The target is the fruit fly cytosolic 5′-nucleotidase IIIB (UniProt Q9W197).

Target sequence: RLRLQDIPALTQDHCRMRDPAEVERIINEFVIGGPERMQIVSDFDYTITKQRTEDGGAVPSSFGIFNACQSLPENFKAETDKLYHKYRPIEIDPHMPIAEKVQYMIEWWTKSGELTSGFPFDQSEIDQIASKYTHALRDRTHEFFADLQRLGIPTLVFSAGLGNSVVSVLRQANVLHPNVKVVSNFLQFRDGLLDGFQQPMIHTFNKNETVLNETSEYYDLVHTRDHIIVMGDSIGDADMASGVPASSHIMKIGFLFDHVEANMKKYMDTFDIVLVDDQTMDVPRTLLSLIEKQHKLNLE

The binder is a 123-residue nanobody, starting as: EVQLVESGGGLVQPGGSLRLSCAASGFTISSNYYIGWVRRAPGKGEELVAYIYPSGGSTYYADSVKGRFTISADISKNTAYLQMNSLRVEDTAVYYCARGYPSHYRSWGFDYWGQGTLVTVSS

The site centres on the target's L176–N179 loop and V180–V183 strand, flanked by helical residues including Q149, R171, E217 and L221. Numbering is sequential along each chain, without an antibody scheme. Every structure and binding outcome here is computed, not measured. Each variant is made from the best design so far, called the reference.

## Y53W, Y105Q and W108L

The binder's Y53, in CDR2, touches target R171 and L176. In CDR3, Y105 lies against target K181, V183 and T215, while W108 nestles among P154, K181, L221 and their neighbours. Together, Y53W, Y105Q and W108L would impair recognition of the target. True?

True: predicted recognition is far worse, and the reference stays. The variant has no reliable modelled placement. Shrinking W108 may remove an anchor, but the other swaps could share the blame.

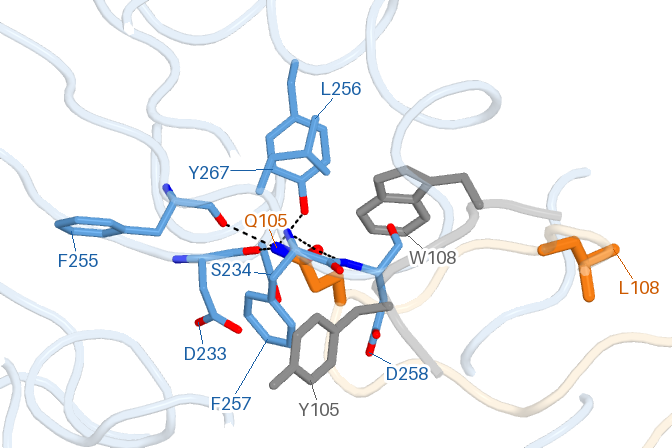
Y105Q and W108L, with the old binder overlaid on the new pose near target D233, F255 and F257, showing old side chains in gray, new in orange and target residues in blue. Dashes in these pictures mark polar contacts in a single prediction; the description keeps to bonds found in a majority of the models.

## H104K and R106Y

In CDR3, H104 only grazes target K181, and R106 brushes T215, E217 and L221. With H104K and R106Y, would the binder hold on more firmly?

No, less firmly, by prediction, so both are dropped. K104 rests against target V183, and Y106 makes a backbone hydrogen bond to K181. A lysine near the positive K181 may be unfavorable, though its effect is not isolated.

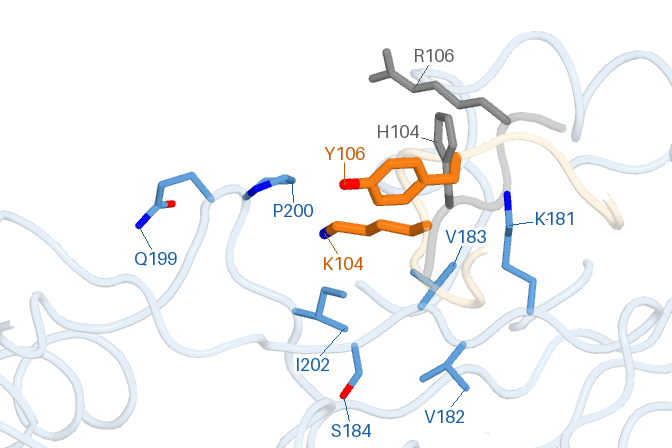
H104K and R106Y with target K181–S184, Q199, P200 and I202.

## S103V and R106Y

CDR3's S103 leans on target F186, while R106 skims the site's edge. Are S103V and R106Y expected to increase affinity?

No; little change is expected, and the reference stands. V103 still meets F186, and Y106 hardly reaches target E217. Elsewhere, binder Y34 loses its hydrogen bond to target K181, and Y105 leaves V183, apparently at little net cost.

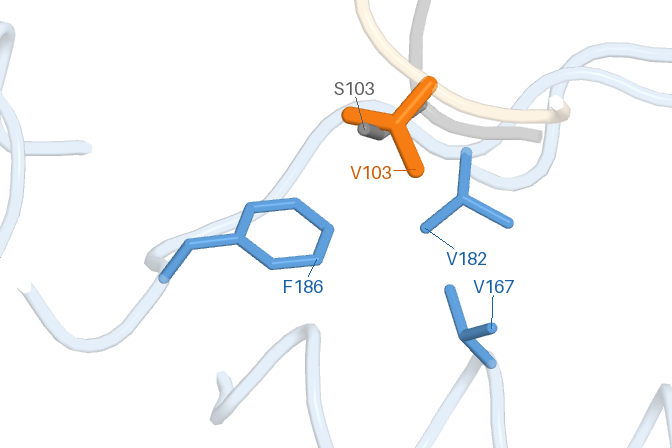
S103V with target V167, V182 and F186.

## S58N, Y101S and R106Y

CDR2's S58 hydrogen-bonds to target N174. In CDR3, Y101 has a backbone hydrogen bond to target K181, and R106 makes only glancing contact. Is the S58N, Y101S, R106Y variant worse at binding than the reference?

No, it is predicted to be far better, and becomes the reference. N58 keeps the N174 bond, lies against target R171 and hydrogen-bonds to its side chain and backbone. S101 retains the backbone bond, which needs no aromatic ring. Y106's backbone bonds to that of target E217 and Y218. The added bonds on both flanks plausibly help, but no single swap can claim the gain.

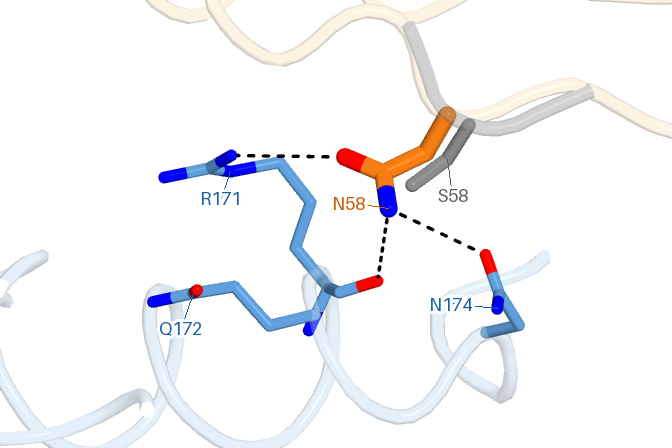
S58N with target R171, Q172 and N174.

## S103V

Binder S103 still sits against target F186. If you don't mind the question, does S103V alone reduce the binder's hold?

No, the predicted hold is about the same, and serine stays. Valine keeps the F186 contact, suggesting that either small side chain fits. Elsewhere, binder Y105 and W108 gain packing while N58 loses some hydrogen bonding.

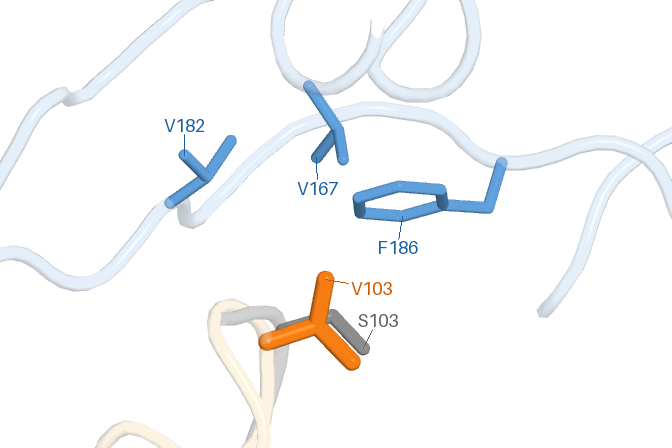
S103V beside target V167, V182 and F186.

## S55E, S103V and Y106R

CDR2's S55 brushes target R171, S103 meets F186, and Y106 bonds to the backbone of E217 and Y218. Combining S55E, S103V and Y106R would impair recognition. True?

Not true; predicted recognition stays steady, and the reference is retained. E55 finds no lasting partner, V103 keeps F186, and R106 merely grazes target L221. The lost backbone bonds at 106 therefore seem dispensable, or are offset by new contacts from binder Y34 and Y105.

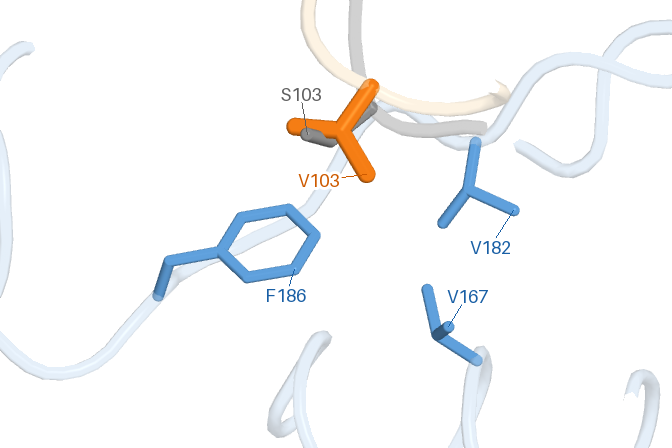
S103V near target V167, V182 and F186.

## N58S and G100D

Binder N58 engages target R171 and N174, whereas G100, in CDR3, has no stable target contact. Given N58S and G100D, would the binder hold on more firmly?

No, far less firmly in the prediction, so neither is kept. No dependable pose emerges to explain why. Because serine at 58 was compatible with the starting pose, suspicion falls partly on G100D: replacing a flexible glycine with a charged residue may distort CDR3.

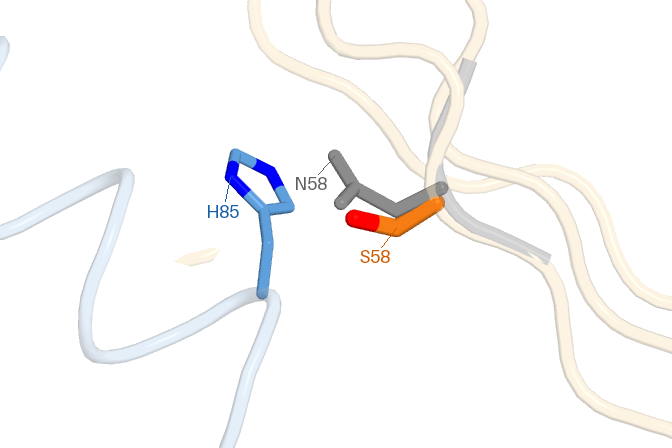
N58S, with the old binder overlaid on the new pose, near target H85.

## P102I and S103I

CDR3's P102 fits against target V167 and L176 and pairs its backbone with V182, while S103 touches F186. Are P102I and S103I expected to increase affinity?

No; a large decrease is expected, and both are discarded. I103 still touches F186 and I102 keeps V167, but the L176 contact and V182 hydrogen bond disappear. Proline's rigid ring may shape the loop for backbone pairing, which neighbouring bulky isoleucines could upset.

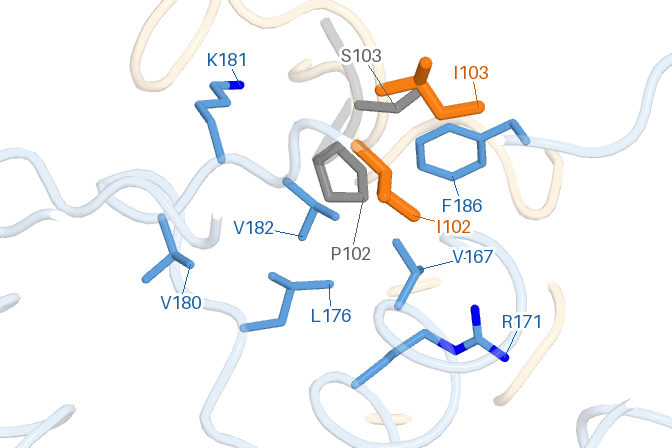
P102I and S103I with target V167, L176, V182 and F186.

## Y60W, Y105W and Y106G

CDR2's Y60 rests on target Q149, Y105 on V183 and L212, and Y106 bonds to the backbone of E217 and Y218. Is the Y60W, Y105W, Y106G variant worse at binding than the reference?

No, it is modelled as slightly better, and all three carry forward. W60 adds a hydrogen bond to Q149, and W105 spreads across target V183, L212, T215 and Y218. G106 only brushes E217. The broader tryptophan rings may outweigh the lost backbone bonds, though the contributions cannot be separated.

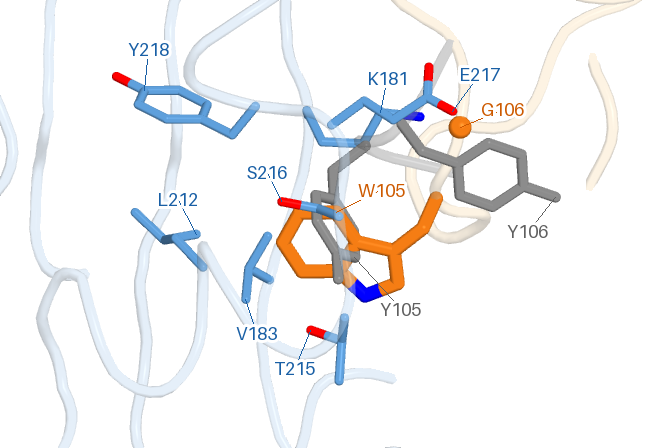
Y105W and Y106G with target K181, V183, L212 and T215–Y218.

## I29F and S31P

Neither I29 nor S31, both in CDR1, keeps in contact with the target. May I ask whether I29F and S31P reduce the binder's hold?

They leave the predicted hold about unchanged, and are not adopted. F29 stays out of contact, while P31 touches target Q123 and makes a backbone hydrogen bond to R171. Binder N58 loses a bond to that same arginine, so gains and losses may cancel.

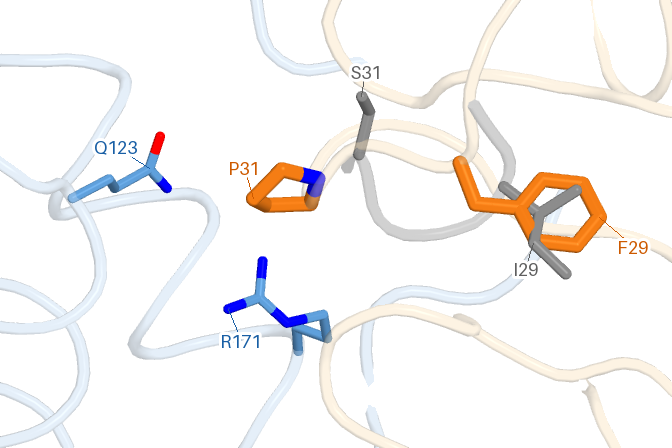
S31P and I29F with target Q123 and R171.

## S31P

Binder S31 has no regular partner on the target. On its own, S31P would impair recognition. True?

Not true; computed recognition holds level, and the reference remains. P31 just grazes target R171. Binder N58 loses its bonds to R171 while W105 gains one to T215, possibly another even trade.

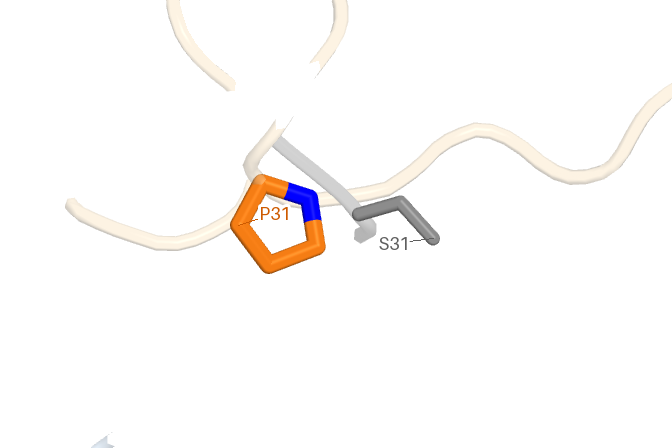
S31P, with no target residue close enough to draw.

## G56S, N58Q and S103V

In CDR2, G56 lightly touches target R171, and N58 bonds to R171 and N174. CDR3's S103 meets target F186. Would G56S, N58Q and S103V give a firmer hold?

No, a weaker one is predicted, and none is kept. S56 and V103 contact much what their predecessors did. Q58 lies on R171 and bonds to the backbone of target R171 and Q172, but loses the bonds to N174 and R171's side chain. Binder W60 also shifts from target Q149 to H177. These losses may explain the decline, without singling out a swap.

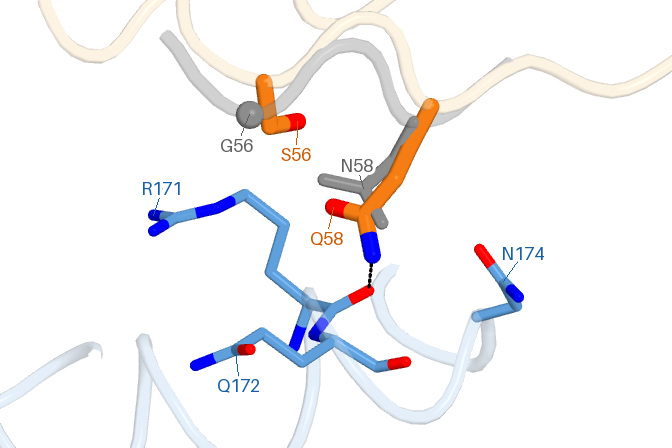
N58Q and G56S with target R171, Q172 and N174.

## R99K

R99, at the base of CDR3, makes no sustained target contact. Is R99K expected to increase affinity?

No; essentially no change is expected, so arginine stays. K99 also remains off the target. Keeping the positive charge probably makes this a mild swap, despite some shifted contacts elsewhere.

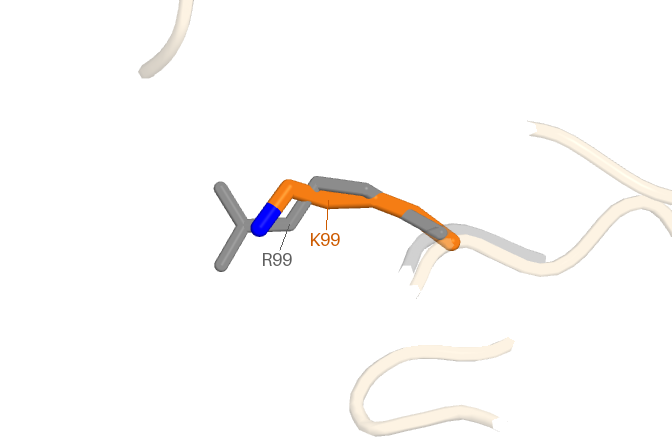
R99K, with no target residue near enough to show.

## N58E

Binder N58 lies against target R171 and hydrogen-bonds to it and to N174. Is the N58E variant worse at binding than the reference?

No, it is predicted to be slightly better, and becomes the reference. E58 rests against target R171 and Q172 and forms a salt bridge with R171. Pairing opposite charges seems to repay the lost hydrogen bonds, an option the similarly sized but neutral glutamine lacks.

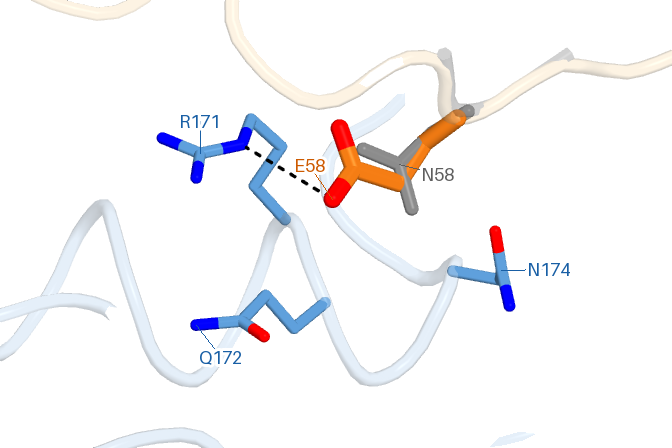
N58E with target R171, Q172 and N174.

## What this target wants

The best design overall carries S58E, Y60W, Y101S, Y105W and R106G relative to the start. Its interface is confidently modelled, and its predicted binding is far better.

Final sequence: EVQLVESGGGLVQPGGSLRLSCAASGFTISSNYYIGWVRRAPGKGEELVAYIYPSGGETWYADSVKGRFTISADISKNTAYLQMNSLRVEDTAVYYCARGSPSHWGSWGFDYWGQGTLVTVSS

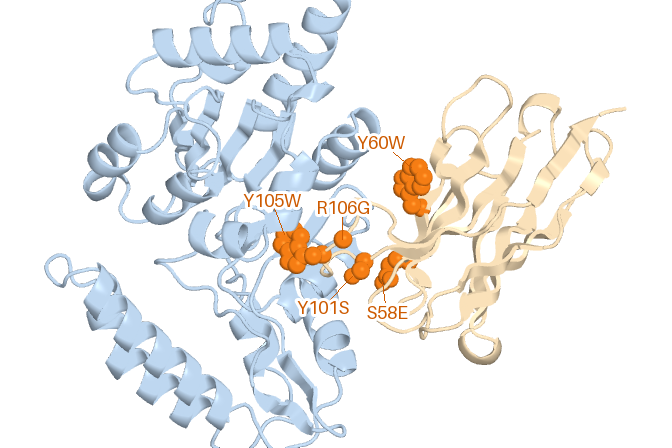
The final complex, with the target pale blue, the binder pale orange and side chains that differ from the start as orange spheres.

The predictions favor a CDR3 whose backbone bonds to target P178, K181 and V182, with proline at 102 against V167 and L176. They favor large aromatics at 105, on target V183 and T215, and at 108, among P154, K181 and L221. Binder Y34, L48, Y51 and F110 surround target P178, though none is varied here.

In CDR2, the favored design has Y53 on target R171 and L176, tryptophan at 60 against Q149, and a partner for R171's side chain at 58, where glutamate narrowly beats asparagine.

Serine or valine serves at binder 103, position 106 accepts quite different residues, and the swaps at 29, 31, 55 and 99 bring no predicted gain. The predictions most disfavor variants that strip CDR3's aromatics at 105 and 108, put aspartate at 100, or place isoleucines at 102 and 103, although each warning comes from combined swaps.